Minibinder variants against a DUF3841 domain-containing protein

The target was a DUF3841 domain-containing protein from Bacillota.

Target sequence: MAKYQMKYSFEWGSGVCLWSTNEAAEIKFRDVVDERQLPISHKLKDLLWYLVAYYDTMLDMDNAPAISPWWTGEDELMFNKKQKFAYAQLCQELGKEYEIIYAAENCI

Starting binder sequence: MLPGETEAERRRRILIELLRRFIRNATRVLAFHGSPQGIALFKAFGQTPEEPEEANRRVRDLRKKSEAILAELLAQ

Computed backbone of the complex, before any changes:
Amino acid sequence: MAKYQMKYSFEWGSGVCLWSTNEAAEIKFRDVVDERQLPISHKLKDLLWYLVAYYDTMLDMDNAPAISPWWTGEDELMFNKKQKFAYAQLCQELGKEYEIIYAAENCI
Amino acid sequence: MLPGETEAERRRRILIELLRRFIRNATRVLAFHGSPQGIALFKAFGQTPEEPEEANRRVRDLRKKSEAILAELLAQ
Repeated sequence: MAKYQMKYSFEWGSGVCLWSTNEAAEIKFRDVVDERQLPISHKLKDLLWYLVAYYDTMLDMDNAPAISPWWTGEDELMFNKKQKFAYAQLCQELGKEYEIIYAAENCI
Repeated sequence: MLPGETEAERRRRILIELLRRFIRNATRVLAFHGSPQGIALFKAFGQTPEEPEEANRRVRDLRKKSEAILAELLAQ
């Protein structure tokens, strides 16, 4: 039984990719989780921060919040591969105390 | 929605916030692409060295456009 439960998802403009979904997590990390507070490697923190920033570059500045026209299908494919990799690393590094619910499959 | 704010004022405030967020995030993307960790990541996913460079060019162009729009809005 995990002590902390969180959702892993990307939402344009949110600035995060983790949200607390149980009371224990909300008390310790608040509703919106700052990944810098998680007991994960510096490399994983940097990767998550990068993915959130890259996801935000989908914004079409002329017609927000539409997907940016410069993102290609290749960009979408590689983003999804990278964010899935980051999810696996989150689960591995956080261990039994954390349950990370994968909700990123419909972000794009 | 702020008290006493018109719809036009709200749209301007929200757009300024979005532009500032995009500019910051574009800067983060460029920094990561040039970092040792970013370079290793692209290599691990089979991306060629040209792919980050092409993405960097596009992100820099978008950031420059966003900065120009932001400057116009702030000059009002």

All structures and outcomes described here were predicted by a model, and none was tested in the laboratory.

The first step changed binder Leu41 to Tyr, in the second helix, where the leucine had rested against target Lys82. The change was predicted to be harmful and was dropped. The model could no longer place the binder with confidence, perhaps because a bulky aromatic ring did not fit the space the leucine had filled.

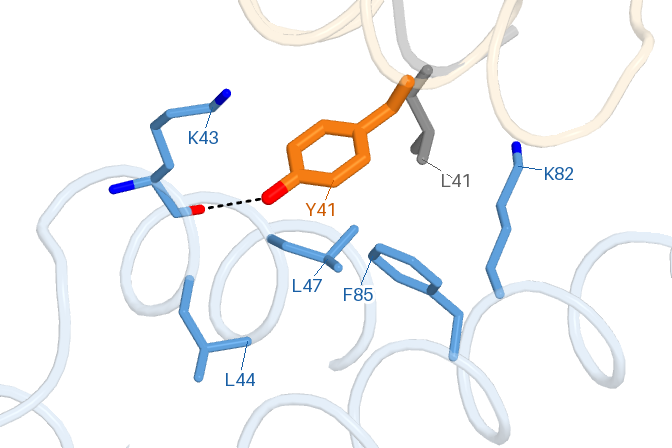
Binder Leu41 (gray) changed to Tyr (orange), with target Lys43, Leu44, Leu47, Lys82 and Phe85 in blue. Dashes in these pictures mark polar contacts in a single prediction; the description keeps to bonds found in a majority of the models.

Step two changed binder Leu41 to Ala, shortening the same side chain beside target Lys82. The predicted loss was large, and the leucine stayed. Again no reliable binding arrangement emerged. Together with the tyrosine result, this suggested that the site needed a nonpolar side chain of moderate size.

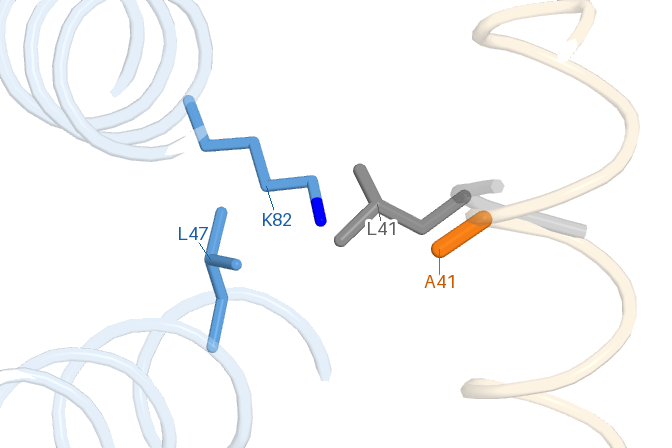
Leu41 to Ala, overlaid on the earlier design's pose, with target Leu47 and Lys82.

Step three changed binder Gln37 to Ile, also in the second helix. The glutamine had lain against target Lys43 and hydrogen-bonded to its backbone. By the model, the variant was far less likely to bind, and it was set aside. Its position on the target was uncertain, possibly because an isoleucine side chain cannot supply that hydrogen bond.

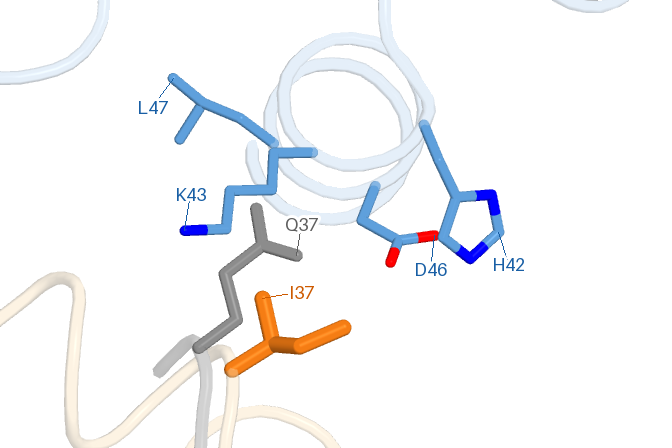
Gln37 to Ile, with target His42, Lys43, Asp46 and Leu47.

Step four changed binder Leu15 to Arg, at a first-helix position with no consistent target contact. This was a predicted gain, and the variant became the best design so far. The arginine formed a salt bridge with Asp62 in a target loop, so its length and positive charge probably let it reach a partner that leucine could not use.

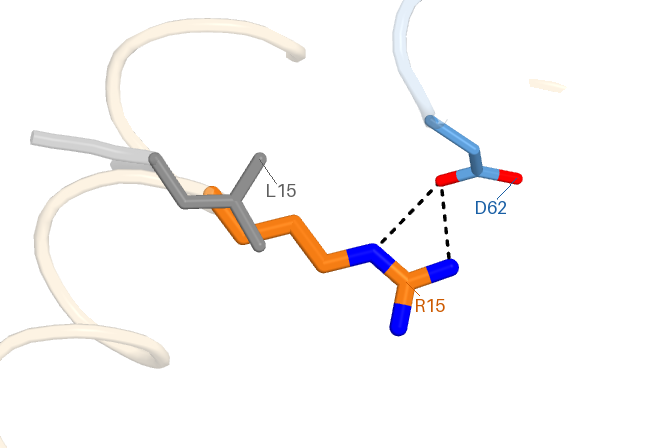
Leu15 to Arg, with target Asp62.

Step five changed binder Asn25 to Leu, in the first helix. The asparagine had touched target Ala53 and Asp56 and hydrogen-bonded to the latter. The change was expected to hurt badly and was rejected. No dependable complex was modelled. Leucine is similar in size but nonpolar, and may have left the target aspartate covered without a bonding partner.

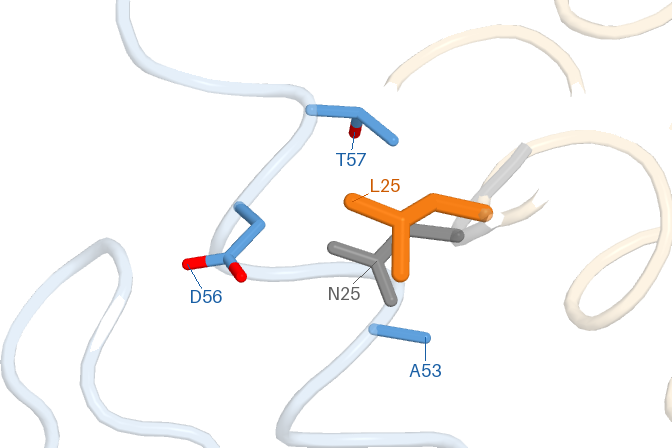
Asn25 to Leu, with target Ala53, Asp56 and Thr57.

Step six changed binder Phe45 to Met, in the second helix, where the ring had sat among target Met78, Lys81, Lys82 and Phe85. The change was predicted to be helpful and was carried forward with Arg15. Methionine touched only the lysines. Elsewhere, binder Arg28 gained a salt bridge to target Asp46 and a hydrogen bond to its backbone, while binder Phe32 lost contact with that aspartate. A flexible side chain may have let the binder settle more favorably.

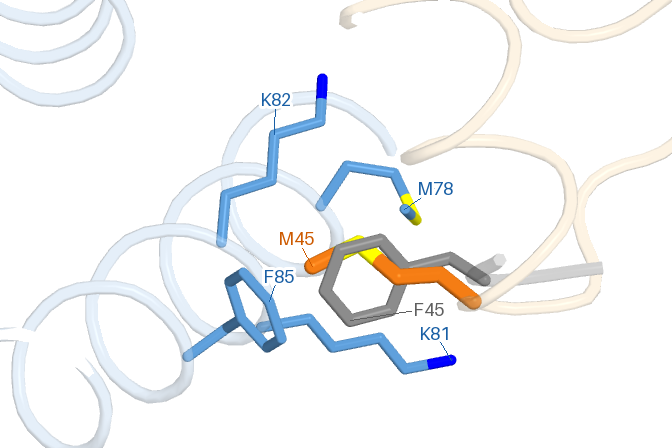
Phe45 to Met, with target Met78, Lys81, Lys82 and Phe85.

Step seven changed binder Gln37 to Arg, replacing the amide bonded to the backbone of target Lys43. The variant was inferior by the score to the best design so far and was not kept. Arginine still touched Lys43 and formed a salt bridge with target Asp46, but the backbone bond disappeared, as did the bonds from binder Arg28 to Asp46. The two arginines may have competed for the same carboxylate.

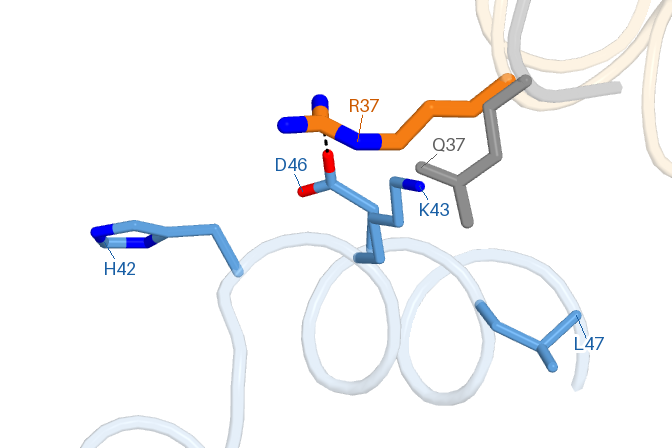
Gln37 to Arg, with target His42, Lys43, Asp46 and Leu47.

Step eight changed binder Arg28 to Met, in the first helix. Besides bonding to target Asp46, the arginine had lain along target Trp49 and Ala53. The result was a predicted loss, so arginine remained. Methionine preserved the packing but not the bonds to Asp46, which likely accounted for the drop. Other salt bridges shifted too, with binder Arg21 losing target Asp56 and binder Arg15 regaining target Asp62.

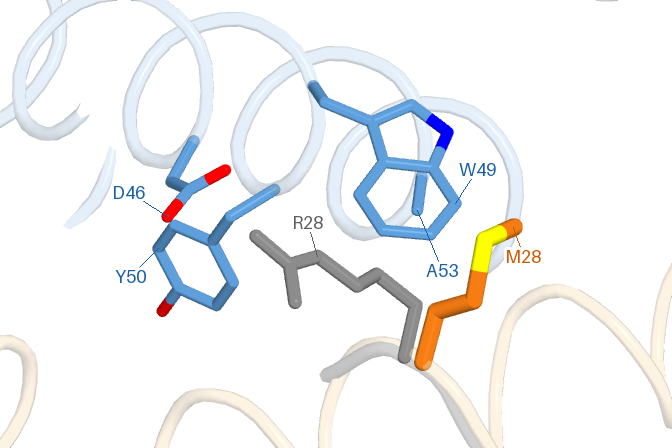
Arg28 to Met, with target Asp46, Trp49, Tyr50 and Ala53.

Step nine changed binder Phe42 to Ala, removing a second-helix ring that had leaned on target Lys82. The model rated this variant more likely to bind, and it became the best design so far. Alanine made no lasting contact with the target, so the contacts did not explain the gain, although relief of crowding was one possibility.

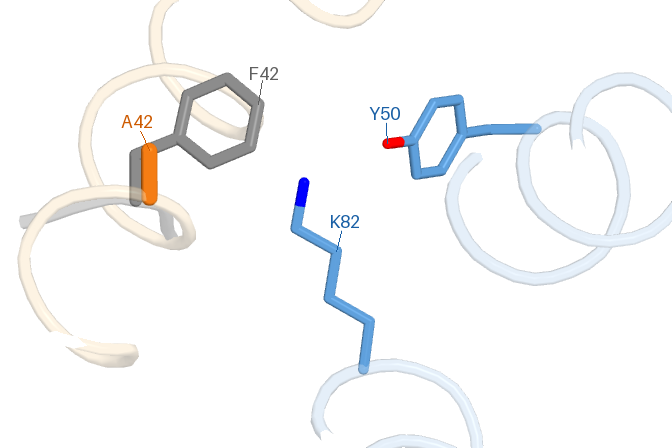
Phe42 to Ala, with target Tyr50 and Lys82.

Step ten changed binder Arg21 to Phe, in the first helix, where the arginine had formed a salt bridge with target Asp56. The change was predicted to be harmless, but offered no advantage and was not adopted. The ring packed against target Gly13 and Asp56, while binder Asn25 lost its hydrogen bond to Asp56. New packing may have offset the lost polar interactions.

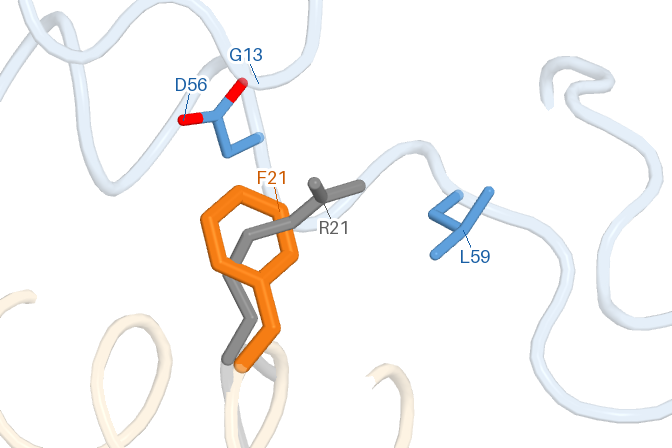
Arg21 to Phe, with target Gly13, Asp56 and Leu59.

Step eleven changed binder Phe22 to Leu, at a first-helix position that had touched target Thr57. The prediction was about the same, and phenylalanine was retained. Leucine met target Met61 instead, and binder Leu62 took up contact with Thr57. Binder Gln47 and Arg58 also reached target Lys82 and Trp70, respectively, suggesting that the interface could adjust around either nonpolar residue.

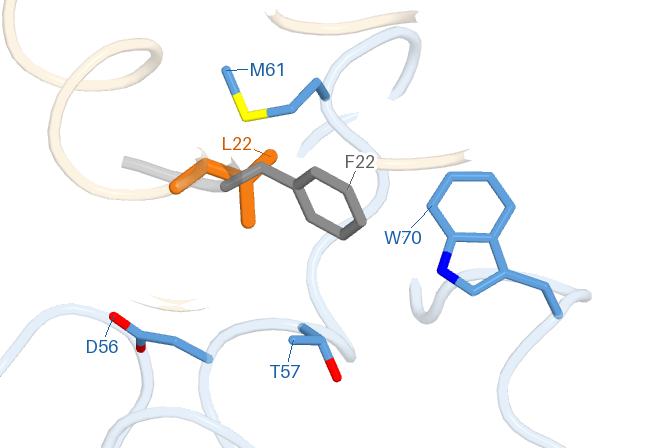
Phe22 to Leu, with target Asp56, Thr57, Met61 and Trp70.

Step twelve changed binder Val59 to Ala, in the third helix. The valine had touched target Trp70 at the start but had no regular contact in the best design so far. The change was expected to hurt and was discarded. Alanine had no regular contact either, yet binder Arg21 moved from target Asp56 to Gly13, and binder Phe22 from target Thr57 to Leu59. The valine may have helped hold the binder's helices in position.

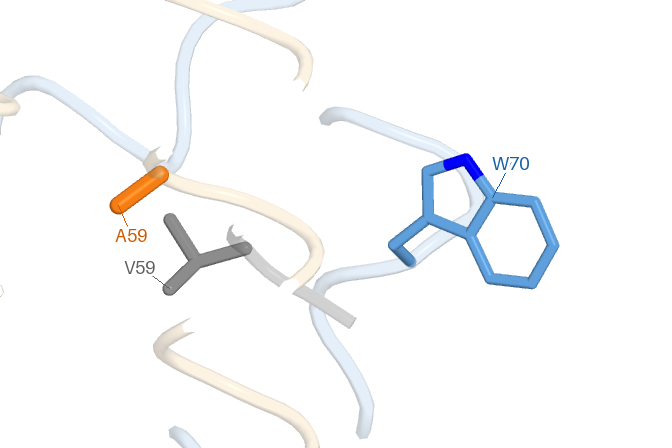
Val59 to Ala, with target Trp70.

Step thirteen changed binder Ala26 to Ser, where the first helix just grazed target Thr57. This was predicted to be neutral, and alanine stayed. Serine made the same marginal contact, and its hydroxyl apparently found no useful partner.

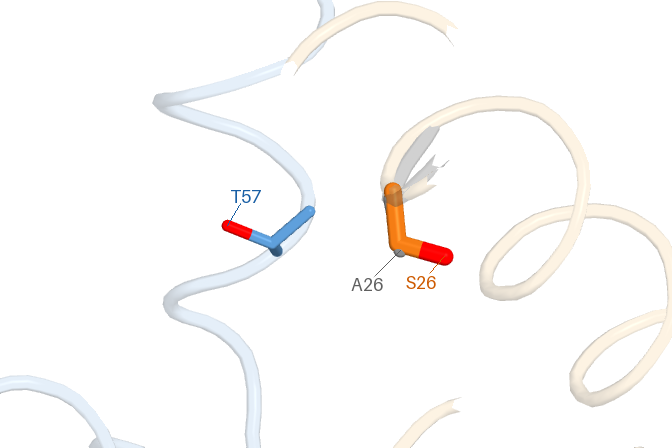
Ala26 to Ser, with target Thr57.

Step fourteen changed binder Leu19 to Tyr. This first-helix leucine had initially touched target Met61 but no longer did so consistently. The variant was about as likely to bind, by the model, and was not pursued. Tyrosine reached Met61 and hydrogen-bonded to target Asp62, a bond that may have been worth little more than the ones to water it replaced.

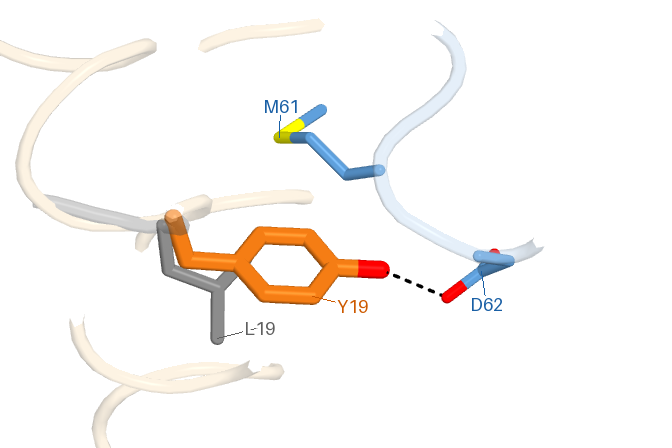
Leu19 to Tyr, with target Met61 and Asp62.

Step fifteen changed binder Phe32 to Tyr, where the first-helix ring had rested on target Leu47 and Tyr50. Neither gain nor loss was predicted, so phenylalanine remained. Tyrosine kept those contacts and added target Asp46, which suggested that the shared aromatic ring was what mattered.

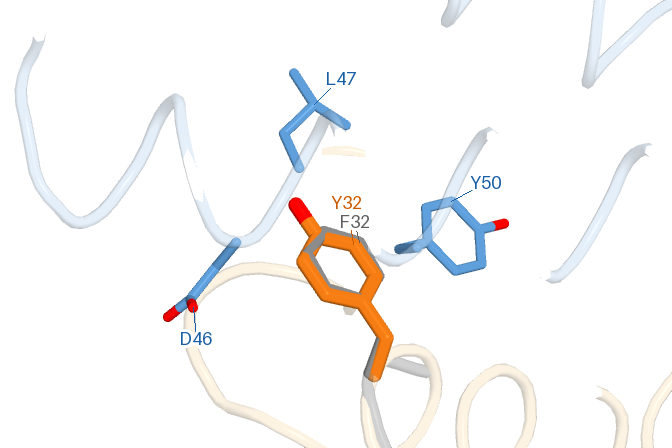
Phe32 to Tyr, with target Asp46, Leu47 and Tyr50.

Step sixteen changed binder Arg15 to Lys. By then the arginine had no persistent contact with the target. The change was predicted to be harmless but was not taken up. Lysine only brushed target Asp62, so a positive charge nearby may have served as well as a fixed salt bridge.

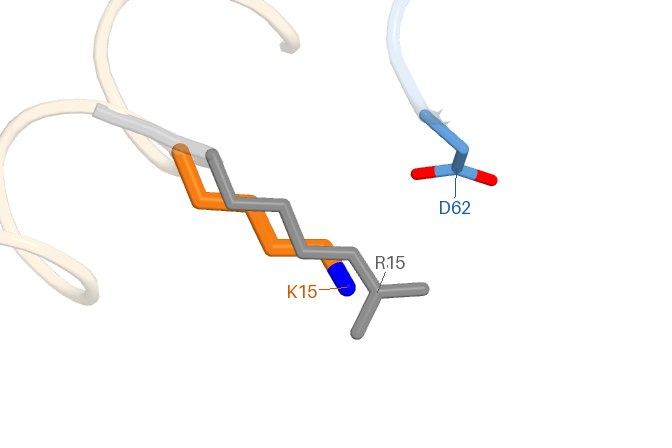
Arg15 to Lys, with target Asp62.

Step seventeen changed binder Gln37 to Ser, shortening the side chain that had touched target Lys43 and bonded to its backbone. This was predicted to be harmful, and glutamine stayed. Serine scarcely reached Lys43, and binder Arg28 lost its bonds to target Asp46. Polarity seemed insufficient without the length of glutamine.

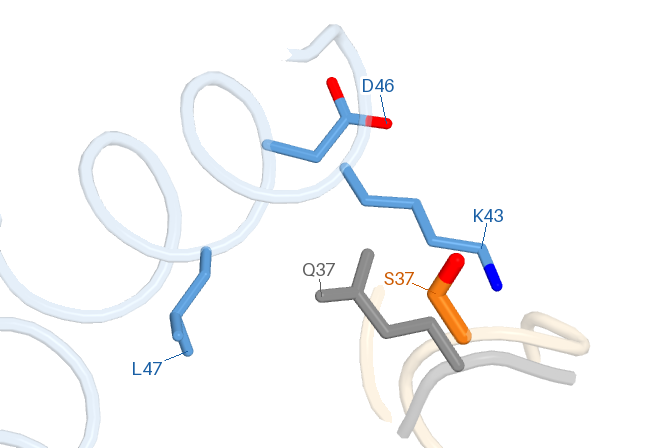
Gln37 to Ser, with target Lys43, Asp46 and Leu47.

Step eighteen changed binder Pro52 to Ala, at a third-helix position with no sustained target contact. The variant was superior by the score and became the best design so far. Alanine also stayed clear of the target, but binder Gln47 gained a hydrogen bond to target Glu74, and binder Met45 traded target Lys82 for Met78. Removing the rigid proline may have let the preceding loop adjust.

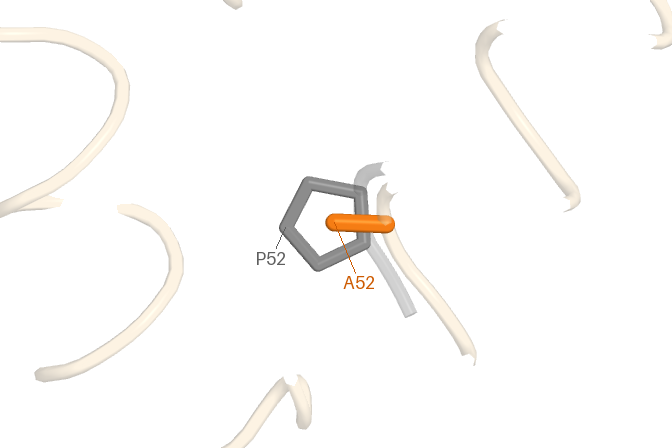
Pro52 to Ala, with no target residue near enough to be drawn.

Step nineteen changed binder Val29 to Tyr, in the first helix, where the valine had nestled among target Tyr50, Ala53 and Tyr54. The predicted loss was large, and the change was rejected. Tyrosine touched the target tyrosines but not Ala53. Binder Leu18 and Arg21 came away from target Trp12, and binder Arg28 lost its bond to the backbone of target Asp46. The ring was probably too big for the site and displaced the helix.

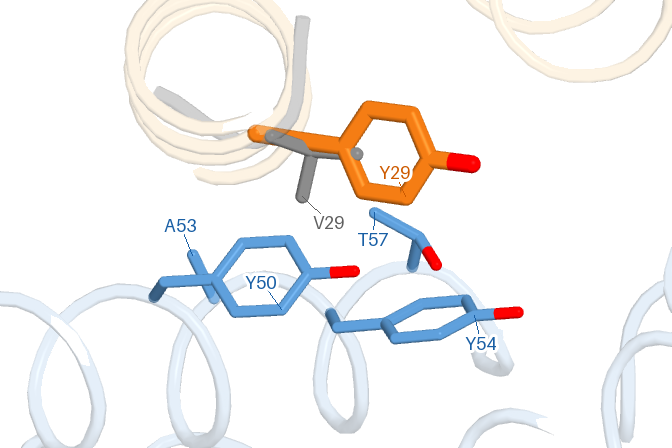
Val29 to Tyr, with target Tyr50, Ala53, Tyr54 and Thr57.

The best design overall came from step eighteen and combined the binder changes Leu15 to Arg, Phe42 to Ala, Phe45 to Met and Pro52 to Ala. By the model, it was far more likely to bind than the starting design, and its interface was predicted with confidence.

Final binder sequence: MLPGETEAERRRRIRIELLRRFIRNATRVLAFHGSPQGIALAKAMGQTPEEAEEANRRVRDLRKKSEAILAELLAQ

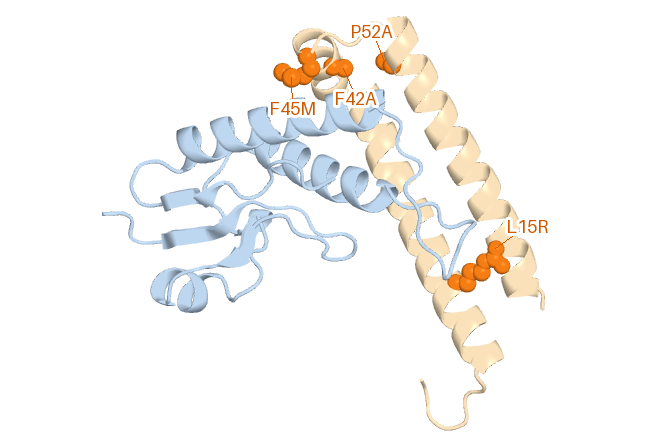
The final complex, with the target pale blue, the binder pale orange and the side chains that differ from the start as orange spheres.

Overall, the predictions favored a binder whose first helix lay along the target's helical stretch from Asp46 to Thr57. On the binder, this called for a hydrogen-bonding Asn25, a positively charged Arg28, a compact nonpolar Val29, an aromatic ring at position 32 and a nonpolar residue at 22. In the binder's second helix, they favored Gln37 for reaching the backbone of target Lys43, along with a medium-sized Leu41 and a flexible Met45 against the target helix spanning Met78 to Phe85. Binder His33 bonded to target Tyr50, Arg58 paired with target Asp75 and Leu62 rested on target Trp70, but none of these was varied.

Around these contacts, the predictions favored a positive charge at binder position 15, alanine at 42 and 52, and valine at 59. They argued against nonpolar replacements for binder Asn25, Arg28 or Gln37, against serine or arginine at 37, against a large ring at 29 or 41, and against trimming 41 or 59 to alanine.